The target was the S1 motif domain of polyribonucleotide nucleotidyltransferase from Anaplasma phagocytophilum: GKIYSGEVCELAKYGAFVTFLGARKGLVHISEIRNEHINAVADVLAVGDKVKVLVIDMDKDHIQLSMR

The starting binder was a 123-residue nanobody: ELQLVESGGGLVQAGGSLTVSCAASGFTSSIRELGWSRQAPGKERELVAAITRRGFTIYADTVKGRFTISRDNAKNTLYLQMNSLKPEDTAMYYCAADSEIVLIMSVDAYEYWGQGTQVTVSG

Here is the predicted structure of the unmutated complex.
């Protein structure tokens, strides 16, 4: 996978939404932030953070991203 | 321009400890993540540890529990404290930096690199 630059636009209990490639939006699920257990998404990420992400799956309605 | 200069490498006996340092200068306010990688003779460069500006740390499994990464933001300096050193830790150690948060354990994710400092573990 290719690494993309993005920006965290929203945090949820289950992950972080990241905008990338202009208007595209994907989800980094909490399990994709690190291999190790983390207690909360907000412990690692905040809205406005610039991040490096990988695209791991893309379907019609959803783009799945990873940071591990 | 951002410059990274490593120091503190040397020869140490197996079981010993060593701290390597990386001084950052230039456009340091844009740095969001700092890391250490290493390259042993005949092997590919591998990421060893990284720390975000907020202090979140990640480690390769091979060093976890033995190495500690830290940063002093006021001095723009990154440290790697290496304890319980093994001959397998012998490598050139490189400082890396990026303007974005990089939690991916891949050297390809980092834009800026230093020249390296040699750590040699004997015995």
């Amino acid at each position: 996978g290719k690494i993309y630059s993005g920006e965290v636009c929203e945090l949820a209990k289950y992950g972080a939404f990241v905008t990338f490639l202009g208007a595209r939006k994907g989800l980094v699920h909490i399990s994709e932030i690190r291999n190790e257990h983390i207690n909360a998404v907000a412990d690692v990420l905040a809205v406005g953070d610039k991040v490096k992400v990988l695209v791991i799956d893309m379907d019609k309605d959803h783009i799945q991203l990873s940071m591990r | 321009e951002l410059q990274l200069v490593e120091s503190g490498g040397g020869l140490v006996q197996a079981g010993g400890s060593l701290t390597v340092s990386c001084a950052a200068s230039g456009f340091t306010s844009s740095i969001r993540e700092l890391g250490w990688s290493r390259q042993a003779p005949g092997k590919e460069r591998e990421l060893v540890a990284a720390i975000t500006r907020r202090g979140f740390t990640i480690y390769a499994d091979t060093v976890k529990g033995r190495f500690t990464i830290s940063r002093d933001n006021a001095k723009n300096t990154l440290y790697l404290q290496m304890n319980s050193l093994k001959p397998e830790d012998t490598a050139m150690y490189y400082c890396a930096a990026d303007s974005e948060i990089v939690l991916i354990m891949s050297v390809d994710a980092y834009e800026y690199w230093g020249q390296g400092t040699q750590v040699t573990v004997s015995g």

The site centred on the target strand from Asp49 to Leu54. In the binder's CDR3, Ile101 paired its backbone with this strand, Asp98 formed a salt bridge with target Lys52, and Leu103 and Ile104 lay against target Met67. Alongside, CDR2 reached target Arg34, Val44 and Asp49, while framework Lys64 paired with target Glu36. Residues are numbered sequentially along each chain, without an antibody numbering scheme.

All structures and binding effects were computed, and none was measured experimentally. Each mutant was made from, and compared with, the best design so far, called the template.

Asparagine in place of Asp98 in CDR3 was predicted to weaken binding. The aspartate had formed a salt bridge with target Lys52, and the mutant could not be placed on the target with confidence. Since asparagine is similar in size but neutral, the charge was probably what mattered.

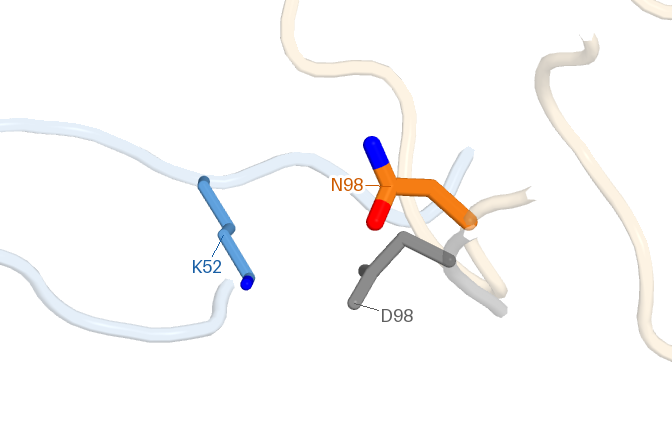
Asparagine in place of Asp98 near target Lys52, with the old side chain gray, the new one orange and the target blue. The close-ups each come from a single predicted structure, whose polar contacts are dashed; the discussion ignores those that don't recur across predictions.

Valine in place of Phe56 in CDR2 was predicted to strengthen binding, and this mutant became the template. Both side chains rested against target Arg34 and Val44. With the partners unchanged, the likely explanation was that a compact, branched group fitted between them more easily than a ring.

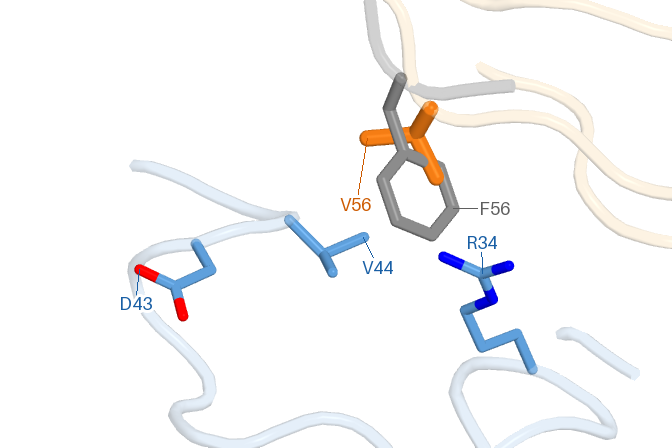
Valine in place of Phe56, with target Arg34, Asp43 and Val44.

Aspartate in place of Glu100 in CDR3 left predicted binding about the same and was not kept. The shorter acid preserved the hydrogen bond to target Ser5 and the salt bridge to target Lys52. Packing against Ser5 was lost, as was the backbone hydrogen bond from binder Ala109 to Lys52, apparently at little cost.

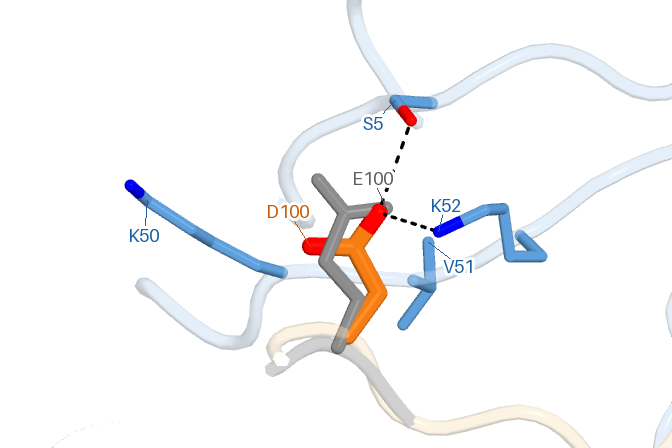
Aspartate in place of Glu100, with target Ser5, Lys50, Val51 and Lys52.

Leucine in place of Ile101 in CDR3 was predicted to weaken binding greatly. Isoleucine had lain against target Asp49 and Val51 while making backbone hydrogen bonds with Lys50 and Lys52. Its isomer gave no reliable bound model. Isoleucine branches next to the backbone, which favors an extended strand and may have supported this pairing.

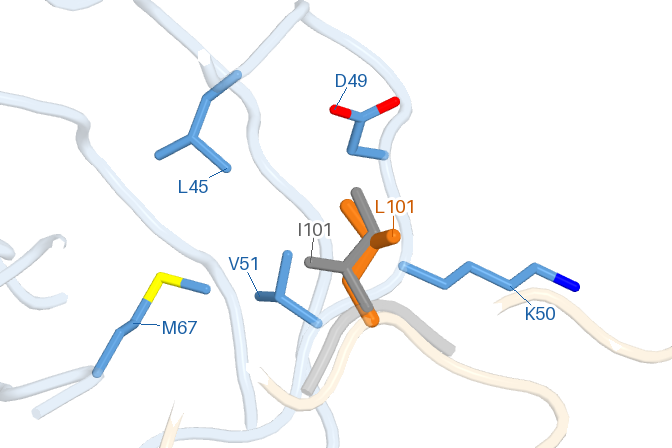
Leucine in place of Ile101, with target Leu45, Asp49, Lys50, Val51 and Met67.

With threonine in place of Ala109 in CDR3, predicted binding weakened sharply. A backbone hydrogen bond to target Lys52 gave way to simple packing. Binder Val102 and Ile104 both lost contact with that lysine, and Ile104 exchanged target Ile3 for Arg68. Binder Arg32 also came close to the like charge of target Lys50. The added bulk seemed to disturb the seating of the loop.

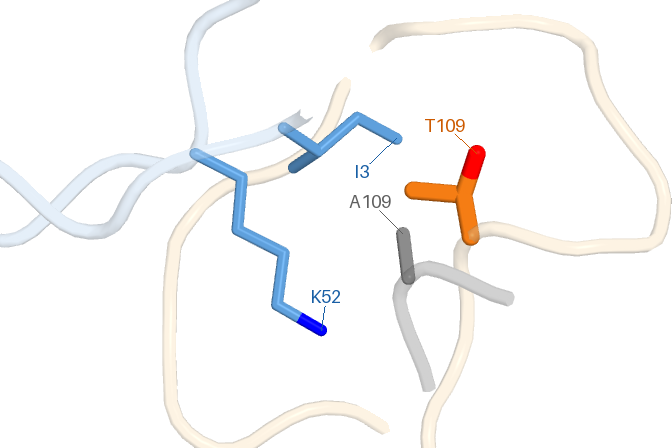
Threonine in place of Ala109, with target Ile3 and Lys52.

Methionine in place of Ile31 in CDR1 was predicted to weaken binding. Neither residue touched the target consistently, so the contacts did not explain the result.

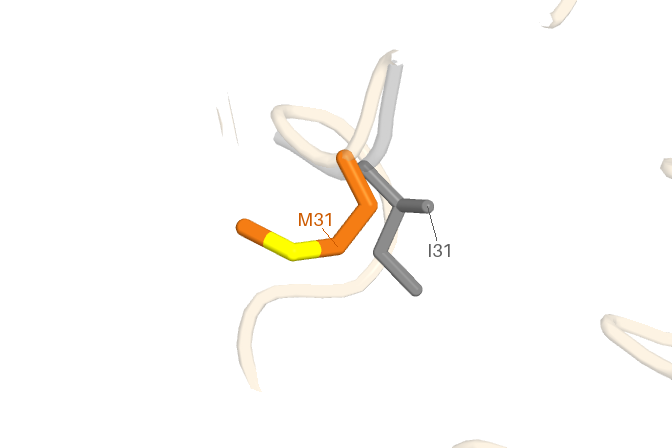
Methionine in place of Ile31, with no target residue near enough to draw.

Tryptophan in place of Ile101 weakened predicted binding severely. No dependable complex emerged to replace the strand pairing and the contacts with target Asp49 and Val51. The indole may have been too large, but leucine had also fared badly, so a need for isoleucine's particular shape better explained both mutants.

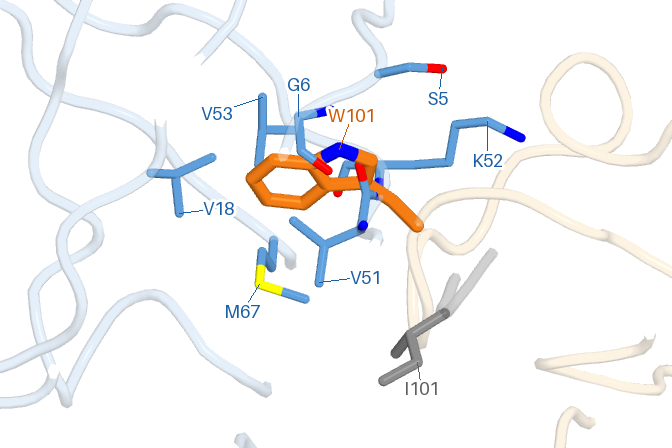
Tryptophan in place of Ile101, laid onto the earlier design's pose, with target residues including Ser5, Val18, Val51 and Val53.

Tyrosine in place of Val56 was predicted to weaken binding. The ring still met target Arg34 and Val44, and binder Ile58 and Leu103 gained contact with Arg34. However, binder Thr57 lost its backbone hydrogen bond to that arginine, while Leu103 parted from target Ile33 and Ile104 from target Ile3. As with phenylalanine, a ring appeared to fit less well than valine.

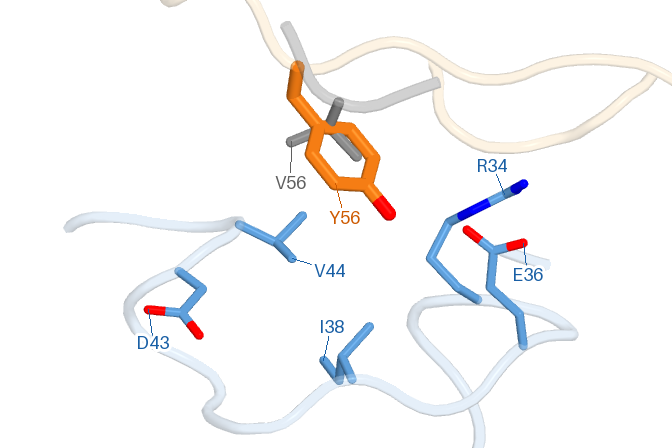
Tyrosine in place of Val56, with target Arg34, Glu36, Ile38, Asp43 and Val44.

Glutamine in place of Arg32 in CDR1 was predicted to strengthen binding and was carried forward. Neither residue held a steady contact with the target. Removing a positive charge may have eased the approach to target Lys50 and Lys52, although no direct interaction accounted for the gain.

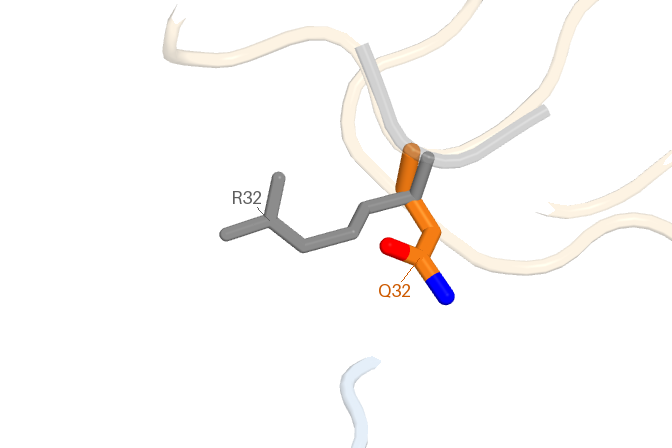
Glutamine in place of Arg32, with no target residue close enough to show.

Tyrosine in place of Ile104 in CDR3 was predicted to weaken binding by a large margin. Isoleucine had nestled among target Ile3, Lys52, Val53, Leu54 and Met67, sharing a backbone hydrogen bond with Met67. Tyrosine instead lay against target Arg34, Asn35, Glu36 and Arg68 and hydrogen-bonded to Glu36. Binder Met105 took over part of the vacated patch, and Val102 lost target Lys52. This rearrangement suggested that the hydrophobic patch could not accommodate the ring.

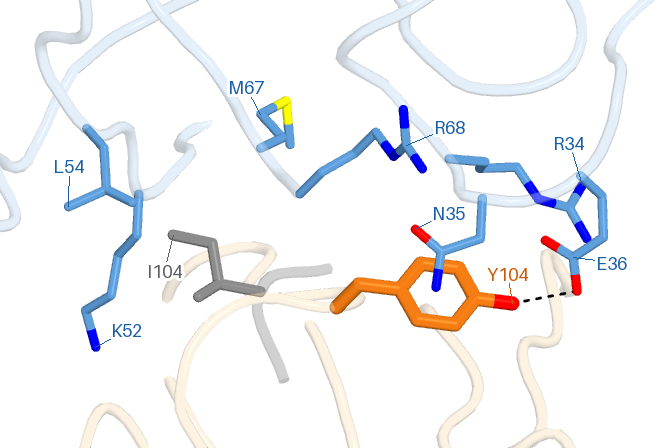
Tyrosine in place of Ile104, with target residues including Arg34, Glu36, Leu54 and Met67.

Isoleucine in place of Leu103 in CDR3 greatly weakened predicted binding. Leucine had contacted target Ile33 and Met67, whereas the mutant's position on the target was uncertain. Size and hydrophobicity hardly changed, which pointed to the location of the branch as the cause.

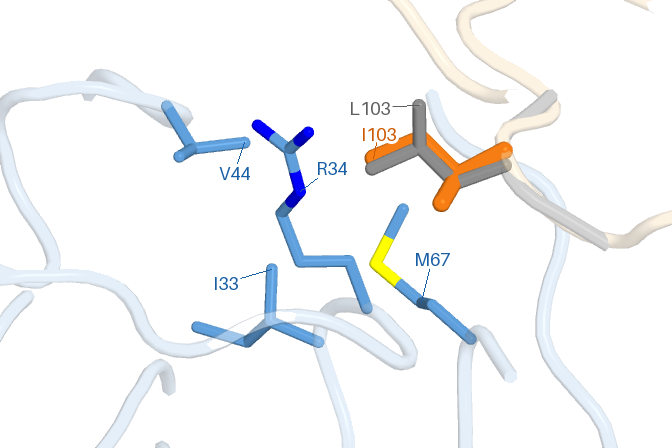
Isoleucine in place of Leu103, with target Ile33, Arg34, Val44 and Met67.

Threonine in place of Glu33 in the binder's CDR1 was predicted to strengthen binding greatly, giving a new template. Neither side chain engaged the target steadily. Elsewhere, binder Val56, Ile58 and Leu103 made contacts with target Arg34 that the preceding template lacked, while the salt bridge from binder Lys64 to target Glu36 disappeared. The effect was presumably indirect, perhaps through how the binding loops settled.

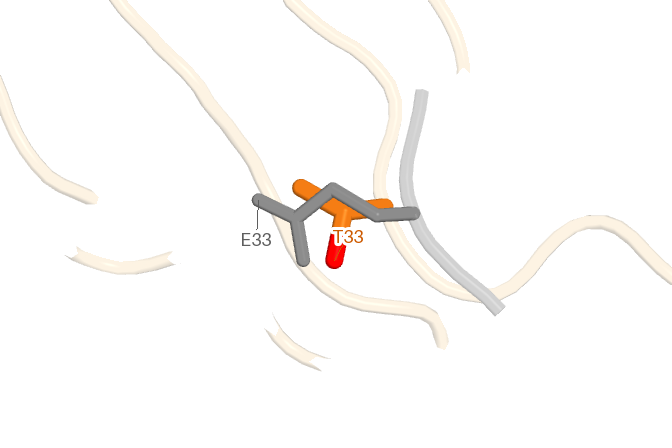
Threonine in place of binder Glu33, with no target residue within drawing range.

With glutamine in place of Val102 in CDR3, binding was predicted to weaken sharply. Glutamine still touched target Lys52, but binder Leu103 lost target Arg34 and Met67, and Ala109 lost its backbone hydrogen bond to Lys52. Valine probably helped to hold the loop in a shape that the longer, polar residue did not support.

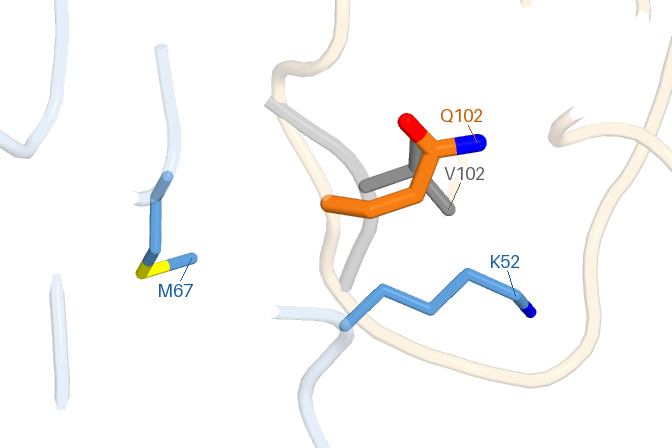
Glutamine in place of Val102, with target Lys52 and Met67.

Aspartate in place of Ala109 was predicted to weaken binding severely. It kept the backbone hydrogen bond to target Lys52 and added contact with target Ile3. Yet binder Glu100, Leu103 and Ile104 lost their contacts with target Val51, Arg34 and Val53, respectively. Together with the threonine mutant, this suggested little room beyond a methyl group, even for an acid near a lysine.

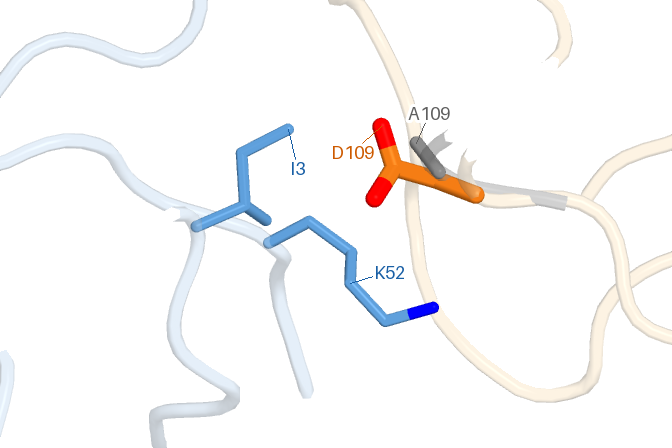
Aspartate in place of Ala109, with target Ile3 and Lys52.

Histidine in place of Met105 in CDR3 made little difference to predicted binding, so the template stood. Methionine had only grazed target Asn35, whereas histidine hydrogen-bonded to it, and binder Lys64 regained its salt bridge with target Glu36. These polar contacts may have done little more than replace interactions with water.

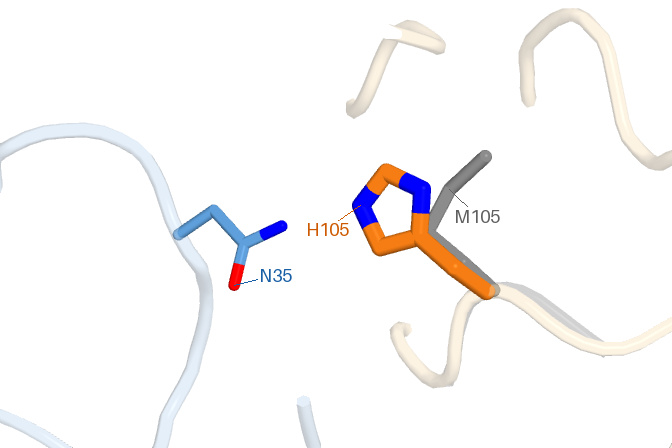
Histidine in place of Met105, with target Asn35.

Tyrosine in place of Arg54 in CDR2 left predicted binding essentially unchanged and was not adopted. Arginine had formed a salt bridge with target Asp49 and a hydrogen bond to the backbone of target Val44. Tyrosine leaned against both and hydrogen-bonded to Asp49. Binder Lys64 again paired with target Glu36, while Leu103 lost target Arg34. The gains and losses appeared to balance.

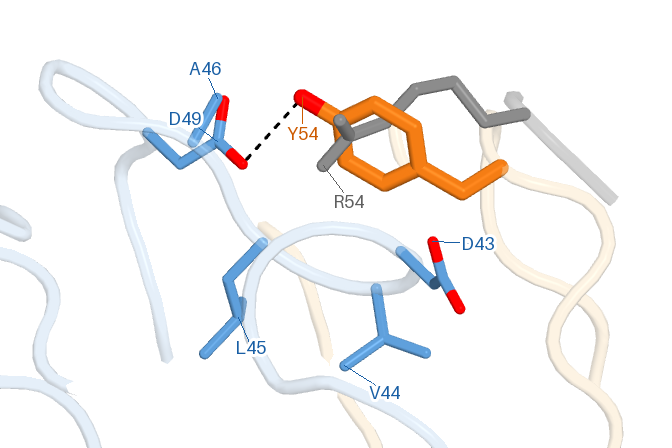
Tyrosine in place of Arg54, with target Asp43, Val44, Leu45, Ala46 and Asp49.

Arginine in place of Ile58 in CDR2 was predicted to weaken binding. The side chain left target Arg34 for target Arg68. Binder Leu103 also lost Arg34, and Arg54 lost its salt bridge with target Asp49, although Lys64 gained one with target Glu36. A positive charge probably suited this arginine-bearing surface less well than a hydrophobic group did.

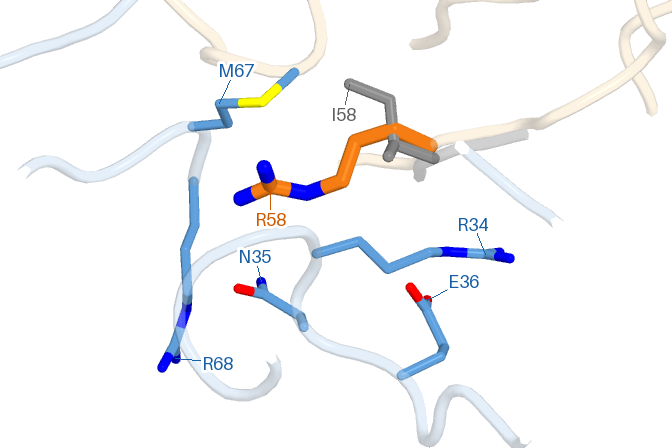
Arginine in place of Ile58, with target Arg34, Asn35, Glu36, Met67 and Arg68.

With glutamine in place of Met105, predicted binding stayed about level, and methionine was retained. Glutamine only brushed target Asn35 and Arg68, while binder Lys64 came to rest against target Glu36. Like histidine, it suggested that this peripheral position tolerated change.

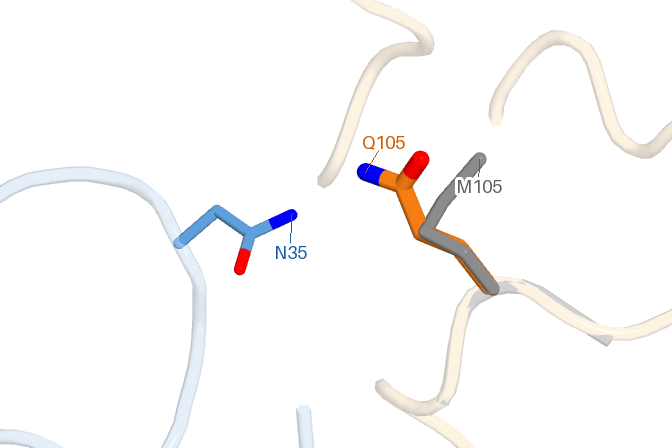
Glutamine in place of Met105, with target Asn35.

Phenylalanine in place of Val56, a return to the starting residue, was predicted to weaken binding. The ring kept target Arg34 and Val44 and added Ile38, and binder Lys64 paired with target Glu36, but Leu103 lost Arg34. Valine thus remained preferred after the CDR1 substitutions, even though the ring touched more of the target.

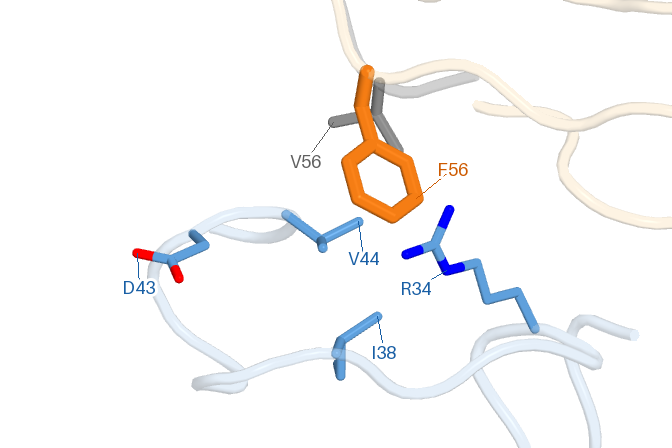
Phenylalanine in place of Val56, with target Arg34, Ile38, Asp43 and Val44.

The best design carried glutamine in place of Arg32, threonine in place of Glu33 and valine in place of Phe56. Its interface was modelled with confidence, and it was predicted to bind far more strongly than the starting nanobody.

Its sequence was: ELQLVESGGGLVQAGGSLTVSCAASGFTSSIQTLGWSRQAPGKERELVAAITRRGVTIYADTVKGRFTISRDNAKNTLYLQMNSLKPEDTAMYYCAADSEIVLIMSVDAYEYWGQGTQVTVSG

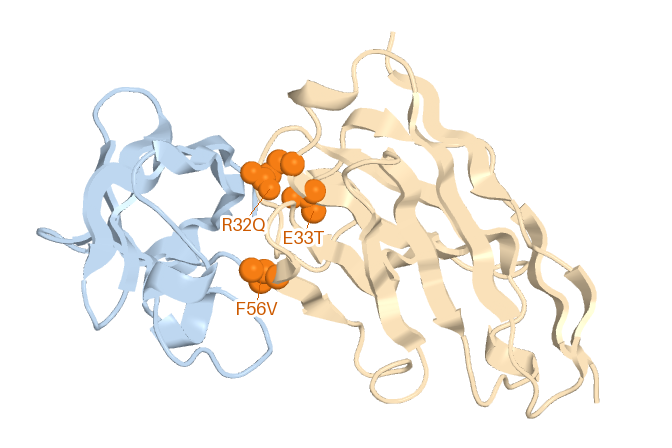
The whole final complex, with the target pale blue, the binder pale orange and the side chains that differ from the start as orange spheres.

The predictions favored a binder whose CDR3 lay along the target strand with closely fitted aliphatic side chains. Binder Ile101 supplied the strand pairing, Val102 rested on target Lys52, and Leu103 and Ile104 covered the hydrophobic surface around target Met67. Every substitution tried at these positions was very costly, including exchanges between leucine and isoleucine. Around target Lys52, the models preferred an acid at binder position 98 and the small alanine at 109, and accepted either acid at 100.

In CDR2, the predictions favored valine at 56 and isoleucine at 58 against target Arg34, with either arginine or tyrosine at 54 facing target Asp49. In CDR1 they favored keeping Ile31 and using neutral glutamine and threonine at 32 and 33, although none of these made steady contact with the target. Position 105 was permissive, and the salt bridge from Lys64 appeared dispensable. The changes to avoid, by these predictions, were rings at 56, 101 or 104, a positive charge at 58, a long polar side chain at 102 and extra bulk at 109.